Designing a minibinder against an ArsR family regulator

The target is a DNA-binding transcriptional regulator of the ArsR family, from Alphaproteobacteria.

Target sequence: MFNIADSAALLDAMSNPTRLTILRLLSQGEVRVGELNEAIGMTQSALSQHLSKLRSRNLVQTRRDAQSIYYRCESAAVLAMLATLHELFAFPAL

Starting binder sequence: MTLEEVKELSEVAFDHVLETEEKLERAKKNGDSKEEIAEISSNLIYAKKIFEAIEYKLKRMEQ

Predicted structure:
Amino acid sequence: MFNIADSAALLDAMSNPTRLTILRLLSQGEVRVGELNEAIGMTQSALSQHLSKLRSRNLVQTRRDAQSIYYRCESAAVLAMLATLHELFAFPAL
Amino acid sequence: MTLEEVKELSEVAFDHVLETEEKLERAKKNGDSKEEIAEISSNLIYAKKIFEAIEYKLKRMEQ
């Protein structure tokens, strides 16, 4: 049931300030990719690399609506970890 | 998550911290760019924060 390889992938994906910020924003609701780019303030290429890593690990999902791509996070493990990090380190609220 | 699952996650998280520390030392030894060393160092800081969060959760579950 609990897979060590999946746990290691989760921890690797979350052990990065940019990816944690992305996940925190997505924990608040679905976000259009252009809005993520604006909020994070990095190049589209750099953001795409981080999003690709999160997507390949199934930590975020996408939805296409016309020519817009939206990201969301439905991972209970990610959401639980973010809540605990907030409690301990006063990261922005979920 | 069950108590057993959180205990296992804690062990994996601890191992991940050690692996990231080793990666950082290898990058310094190999003379990798300052940018790459800074990224690994930042990832290590966050790996430690995540491990600490898991330990905090485990402690609360055991009470």
């Amino acid at each position: 049931m609990f897979n060590i390889a999946d746990s290691a992938a989760l921890l690797d994906a979350m052990s990065n300030p940019t990816r944690l910020t992305i996940l925190r924003l997505l924990s608040q609701g679905e976000v259009r990719v252009g809005e993520l780019n604006e909020a994070i303030g990095m190049t589209q290429s750099a953001l795409s690399q981080h999003l690709s890593k999160l997507r390949s690990r199934n930590l975020v999902q996408t939805r296409r609506d016309a020519q817009s791509i939206y990201y969301r996070c439905e991972s209970a493990a990610v959401l639980a970890m973010l809540a605990t990090l907030h409690e301990l380190f006063a990261f922005p609220a979920l | 998550m069950t108590l057993e699952e959180v205990k296992e996650l804690s062990e994996v998280a601890f191992d991940h911290v050690l692996e990231t520390e080793e990666k950082l030392e290898r990058a310094k030894k190999n003379g990798d760019s300052k940018e790459e060393i800074a990224e690994i160092s930042s990832n290590l800081i966050y790996a430690k924060k995540i491990f600490e969060a898991i330990e905090y959760k485990l402690k609360r579950m055991e009470q």

All structures and outcomes here are computed predictions, and none has been tested by experiment.

1. V12R changes a valine in the binder's first helix that rests against the target's Ser7, Ala8 and Leu11. With V12R, the binder is predicted to grip the target less well, so the starting sequence remains the working design. Arg12 reaches the target's Ile4 but loses the valine's contacts. A long, charged side chain probably fits this patch less well than a compact, nonpolar one.

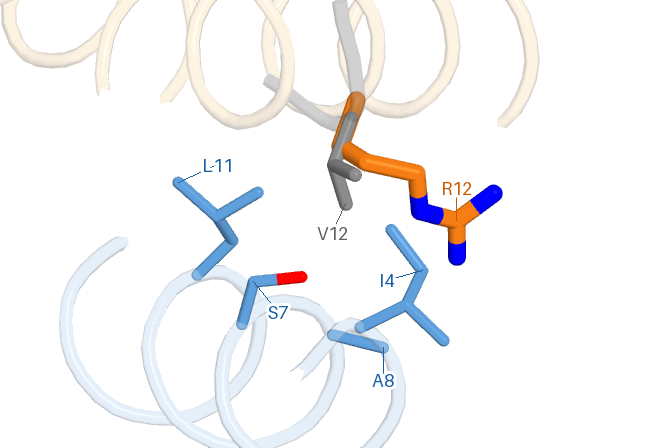
V12R, with the old side chain in gray, the new one in orange, and target residues Ile4, Ser7, Ala8 and Leu11 in blue. Dashes in these pictures mark polar contacts in a single prediction; some don't hold up in repeat predictions, and the text doesn't count them.

2. Y46F removes the hydroxyl from a tyrosine in the binder's second helix that lies against the target's Ser15, Pro17, Leu20 and Phe91. This variant is expected to bind more weakly than the working design and is set aside. Phe46 touches the same residues, so the contacts do not explain the decline.

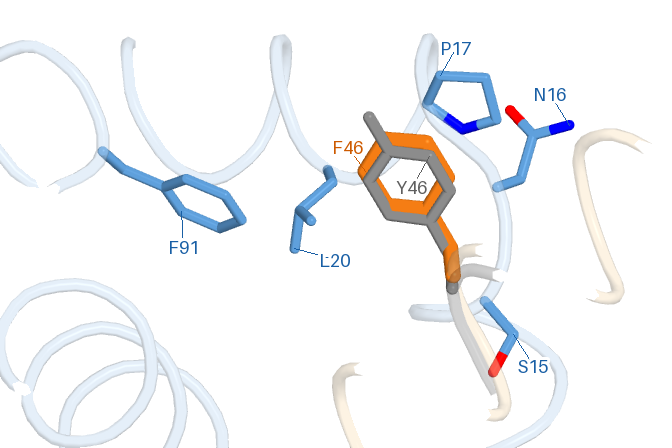
Y46F beside the target's Ser15, Pro17, Leu20 and Phe91.

3. A53M enlarges a second-helix alanine that sits against the target's Thr84 and Leu85. Predicted affinity falls sharply, and the alanine stays. Met53 also reaches the target's Met81 and Leu88, but binder Ile50 loses target Met81, and binder Tyr56 loses its packing and hydrogen bond with target Glu87. The extra bulk may push neighbouring contacts apart.

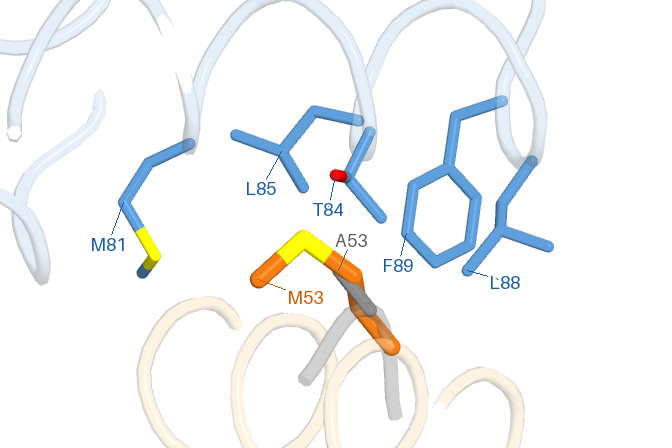
A53M among the target's Met81, Thr84, Leu85 and Leu88.

4. E5N replaces a first-helix glutamate that leans on the target's Phe2. As modelled, the binder ends up binding about as well as before, and the mutation is not kept. Asn5 still touches Phe2, which suggests that this contact does not need a negative charge.

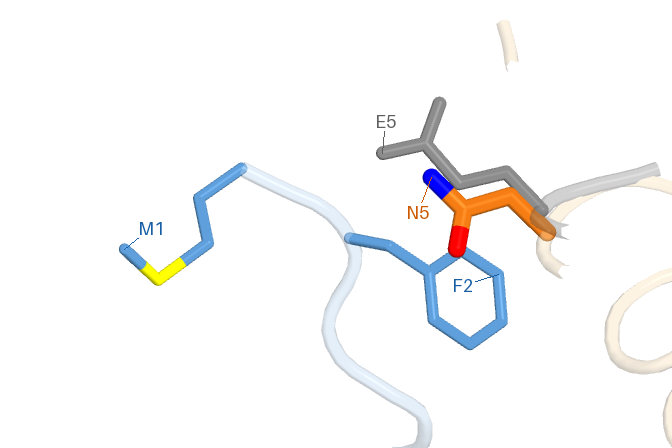
E5N near the target's Met1 and Phe2.

5. K49M alters a second-helix lysine that lies along the target's Phe89. Swap in methionine and predicted binding stays about level, so the working design is unchanged. Met49 keeps the contact, and binder Tyr46 picks up target Asn16. Lysine's hydrocarbon stem probably already gives the ring what methionine offers.

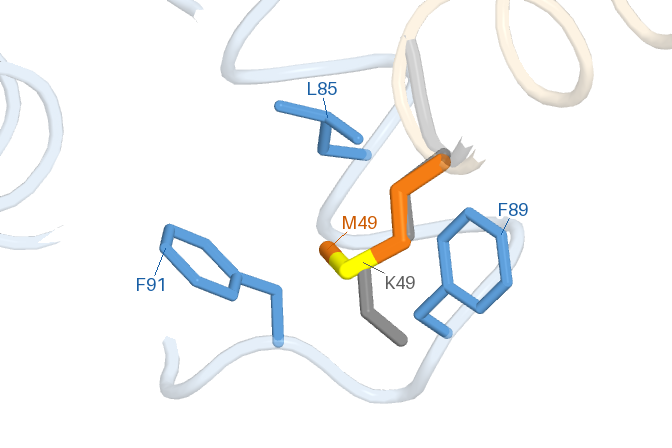
K49M with the target's Leu85, Phe89 and Phe91.

6. I54L moves a methyl branch on a second-helix residue that meets the target's Met81. Modelled in complex with the target, the variant appears to be a much stronger binder, and it becomes the working design. Leu54 still meets Met81, while the binder's Met1, Ala53 and Lys57 gain contacts with the target's Ala80, Leu88 and Thr84, respectively. Binder Ile50 leaves target Met81, binder Glu52 leaves target Phe89, and binder Tyr56 loses its hydrogen bond to target Glu87. Leucine matches isoleucine in size and generally favors helices more, so its shape may let the whole face settle better.

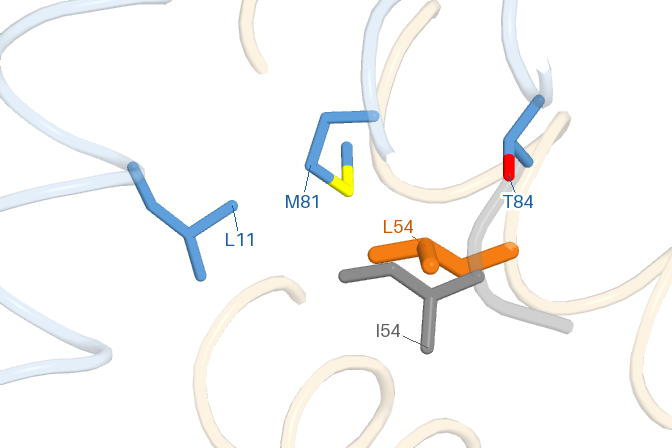
I54L beside the target's Leu11, Met81 and Thr84.

7. E62L replaces a glutamate near the end of the second helix that has no lasting contact with the target. With E62L, the binder's predicted grip is about the same, and the mutation is dropped. Leu62 does not engage the target either, which likely explains the lack of effect.

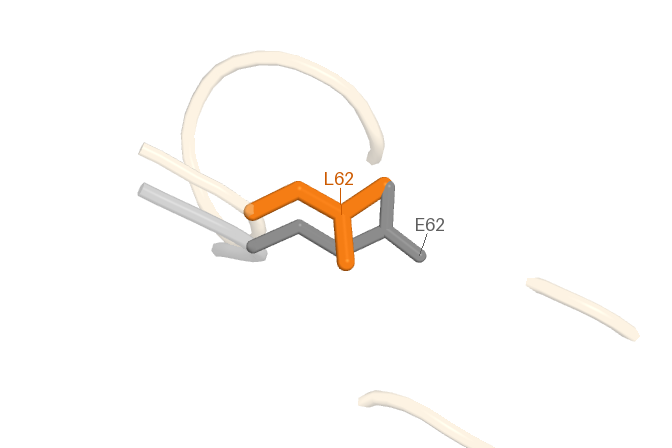
E62L, with no target residue near enough to draw.

8. M1V+E39L changes the binder's first residue, which touches target Ala80, and a second-helix glutamate that grazes target Asn16. This variant is expected to bind far more weakly than the working design and is discarded. Val1 keeps Ala80 and adds target Phe2, while Leu39 remains marginal. Binder Tyr56 regains packing with target Glu87, but binder Lys57 loses its salt bridge to it, and the binder's Ser42 and Ala53 lose the target's Pro17 and Leu88, respectively. These scattered losses suggest a shifted fit, though neither mutation can be blamed alone.

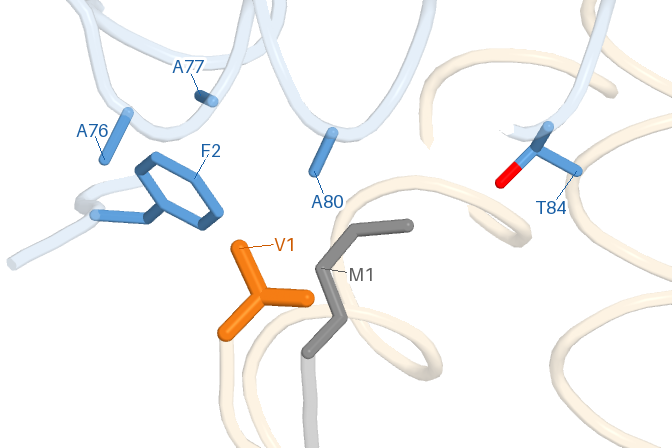
M1V near the target's Phe2, Ala77, Ala80 and Thr84.

9. A13Y+S42F puts aromatic rings in place of a first-helix alanine touching target Leu11 and a second-helix serine touching target Pro17. Predicted affinity drops steeply, and neither mutation is kept. The binder can no longer be placed reliably on the target, so new contacts cannot be read. Crowding at either site is a plausible cause.

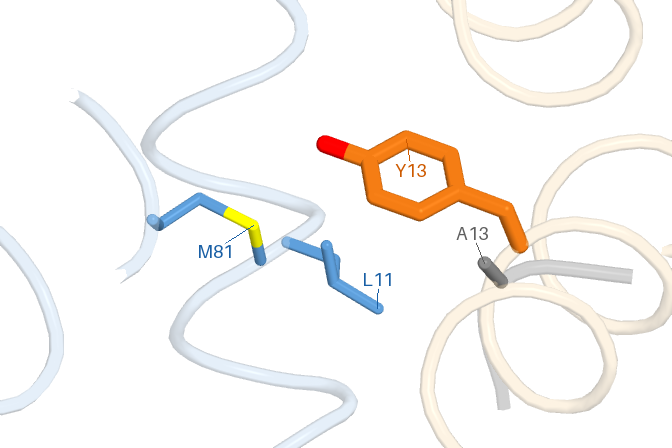
A13Y with the target's Leu11 and Met81.

10. E39Y+A47Y introduces tyrosines at second-helix positions that only brush the target's Asn16 and Ser15, respectively. As for this pair, the binder ends up with far worse computed binding, and the working design stands. The modelled complex is too uncertain to interpret. There may be no room for a ring at position 47, but the step does not separate the two mutations.

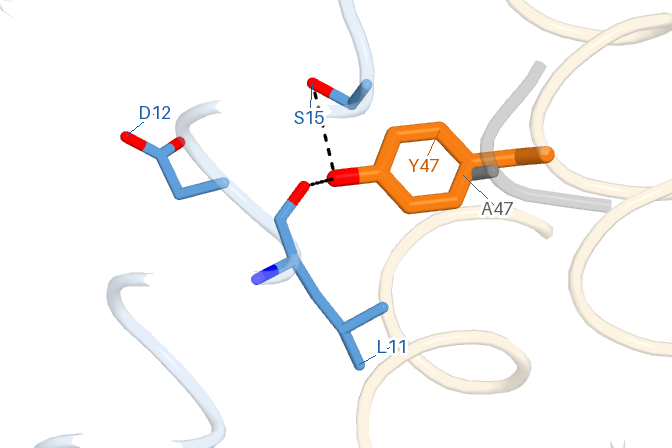
A47Y near the target's Leu11, Asp12 and Ser15.

11. Y46L+K49V shortens the binder's tyrosine against target Ser15, Pro17 and Leu20, and its lysine against target Phe89. Swap in both and the binder is predicted to bind much like the working design, which is retained. Leu46 keeps the tyrosine's partners and adds target Asn16, whereas Val49 only skims target Leu85, Leu88 and Phe89. Binder Ala53 loses target Thr84, and binder Tyr56 loses target Leu88. Leucine seems able to cover the patch around Pro17, so step 2 should not be read as showing that a hydroxyl is essential.

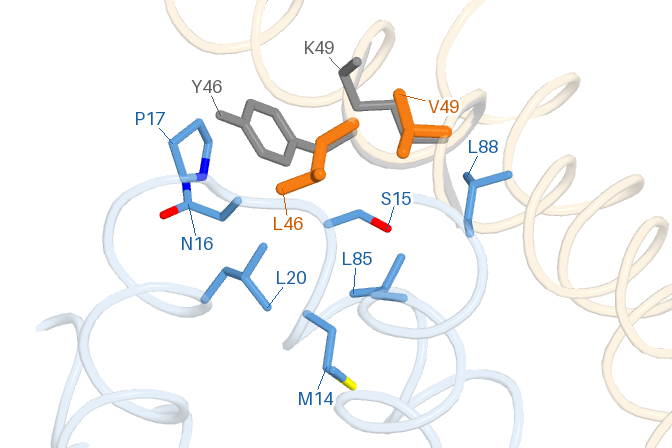
Y46L+K49V among the target's Ser15, Asn16, Pro17, Leu20, Leu85 and Leu88.

12. N43M+L54Y replaces a second-helix asparagine that touches target Ser15 and hydrogen-bonds to target Asn16, along with the leucine against target Met81. Modelled with the target, the variant looks like a far weaker binder and is rejected. No dependable binding arrangement emerges. Methionine lacks asparagine's hydrogen-bonding amide, and tyrosine may be too large beside Met81, so either could be responsible.

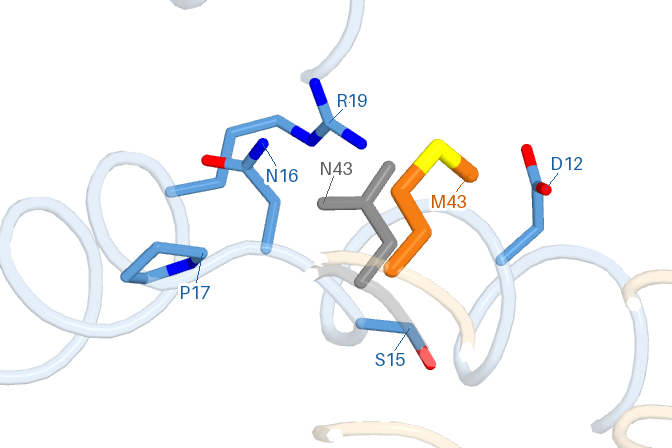
N43M beside the target's Ser15, Asn16, Pro17 and Arg19.

13. Y46L+R60Y revisits the tyrosine against target Ser15, Pro17 and Leu20, and replaces a second-helix arginine that forms a salt bridge with target Glu87. With both mutations, the modelled grip is about the same, and neither is carried forward. Leu46 again adds target Asn16, while Tyr60 makes no stable contact. Binder Glu39 gains a hydrogen bond to target Asn16, and binder Ala53 loses target Thr84 and Leu85. The salt bridge may be dispensable, or the gains may offset its loss.

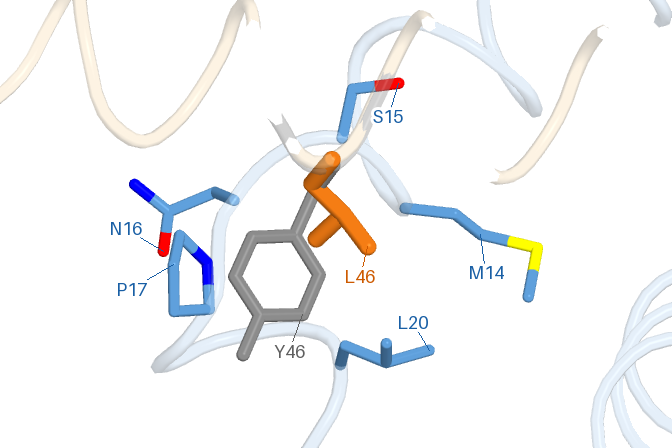
Y46L with the target's Met14, Ser15, Asn16, Pro17 and Leu20.

14. Y56L exchanges a second-helix tyrosine that rests on the target's Leu88. The variant is expected to bind on par with the working design and is not adopted. Leu56 keeps that contact, while binder Ala53 trades target Thr84, Leu85 and Leu88 for Phe89. A nonpolar side chain appears sufficient here, with or without a ring.

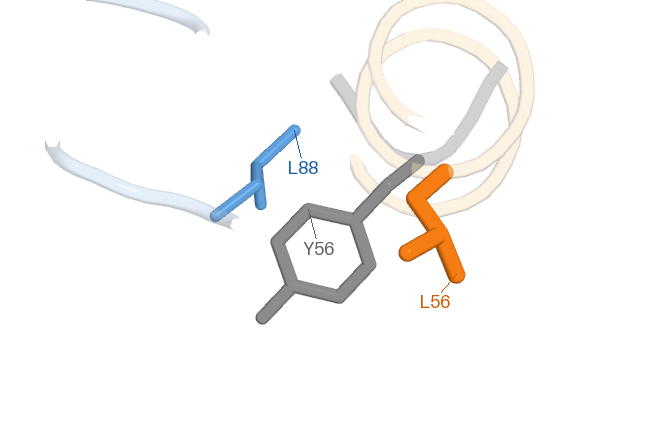
Y56L next to the target's Leu88.

15. E8F+H16N changes two first-helix residues: a glutamate that lightly brushes target Phe2, Asn3, Ile4 and Ser7, and a histidine against target Asp12. Predicted affinity improves, and both mutations join I54L in the working design. Phe8 settles against the target's Phe2, Asn3 and Ile4, and the binder's new Asn16 touches target Leu11 and hydrogen-bonds to target Ser15. The binder's Leu9 and Ala13 lose target Ser7 and Leu11, respectively. The gain could come from burying the ring against nonpolar neighbours, from the hydrogen bond, or from both.

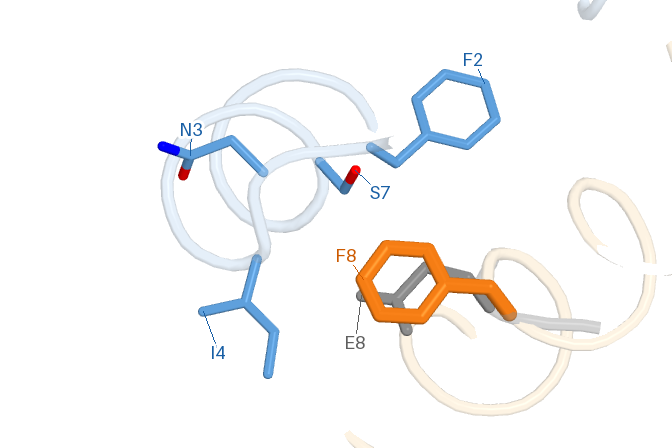
E8F beside the target's Phe2, Asn3, Ile4 and Ser7.

16. E11P puts proline in place of a first-helix glutamate with no persistent target contact. As computed, the binder ends up binding about as well as before, and the glutamate stays. Pro11 also stays clear of the target, while binder Met1 gains target Thr84. Proline usually strains a helix, and the contacts do not explain why it is tolerated here.

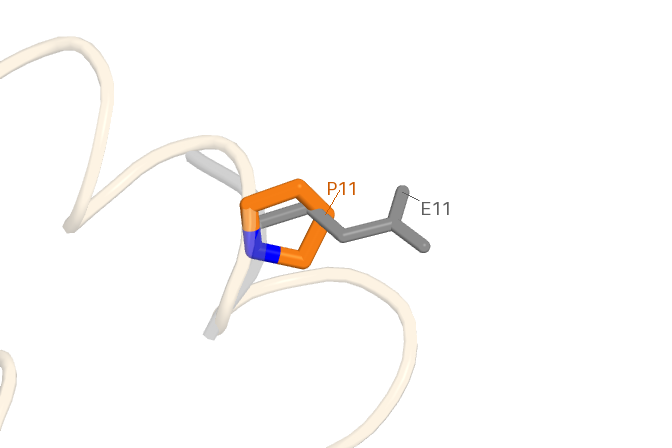
E11P, with no target residue close enough to show.

17. E39V replaces the second-helix glutamate that grazes the target's Asn16 and His50. Swap in valine and predicted binding is much the same, leaving the working design as it is. Val39 has no steady partner on the target, so those glancing contacts probably contribute little.

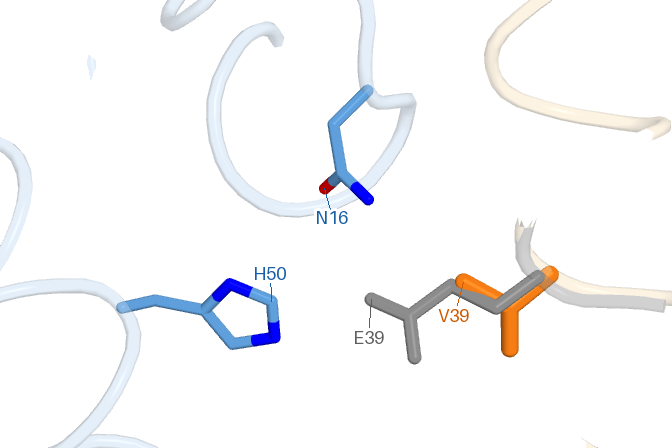
E39V near the target's Asn16 and His50.

The best design overall carries E8F+H16N+I54L. It is predicted to bind far better than the start, and its interface is modelled with confidence.

Final binder sequence: MTLEEVKFLSEVAFDNVLETEEKLERAKKNGDSKEEIAEISSNLIYAKKIFEALEYKLKRMEQ

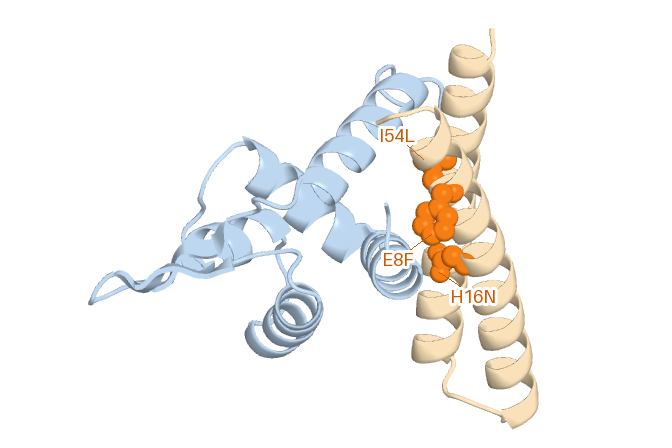
The whole final complex, with the target in pale blue, the binder in pale orange, and the E8F+H16N+I54L side chains as orange spheres.

The predictions favor a mostly nonpolar face across two helices, with a few well-placed polar groups. On the binder's first helix, Glu5, Phe8 and Leu9 gather around target Phe2, and compact Val12 covers target Ser7, Ala8 and Leu11. An aromatic ring at position 8 and an amide at position 16, which hydrogen-bonds to target Ser15, are favored as a pair.

On the binder's second helix, Asn43 hydrogen-bonds to target Asn16, Tyr46 covers target Pro17 and Leu20, and Ile50 meets target Met14, Ser15 and Leu85. The clearest preferences are for small alanine at 53, facing target Thr84, Leu85 and Leu88, and for leucine at 54, facing target Met81. Binder Lys57 adds a salt bridge to target Glu87. Binder positions 5, 49 and 56 tolerate the substitutions tried.

The predictions argue against arginine at 12, phenylalanine at 46 and methionine at 53. With less certainty about which mutation is at fault, they also disfavor aromatic rings at the small positions 13, 42 and 47, and the pairs M1V+E39L and N43M+L54Y. Against this target, matching shape appears to count for more than adding bulk.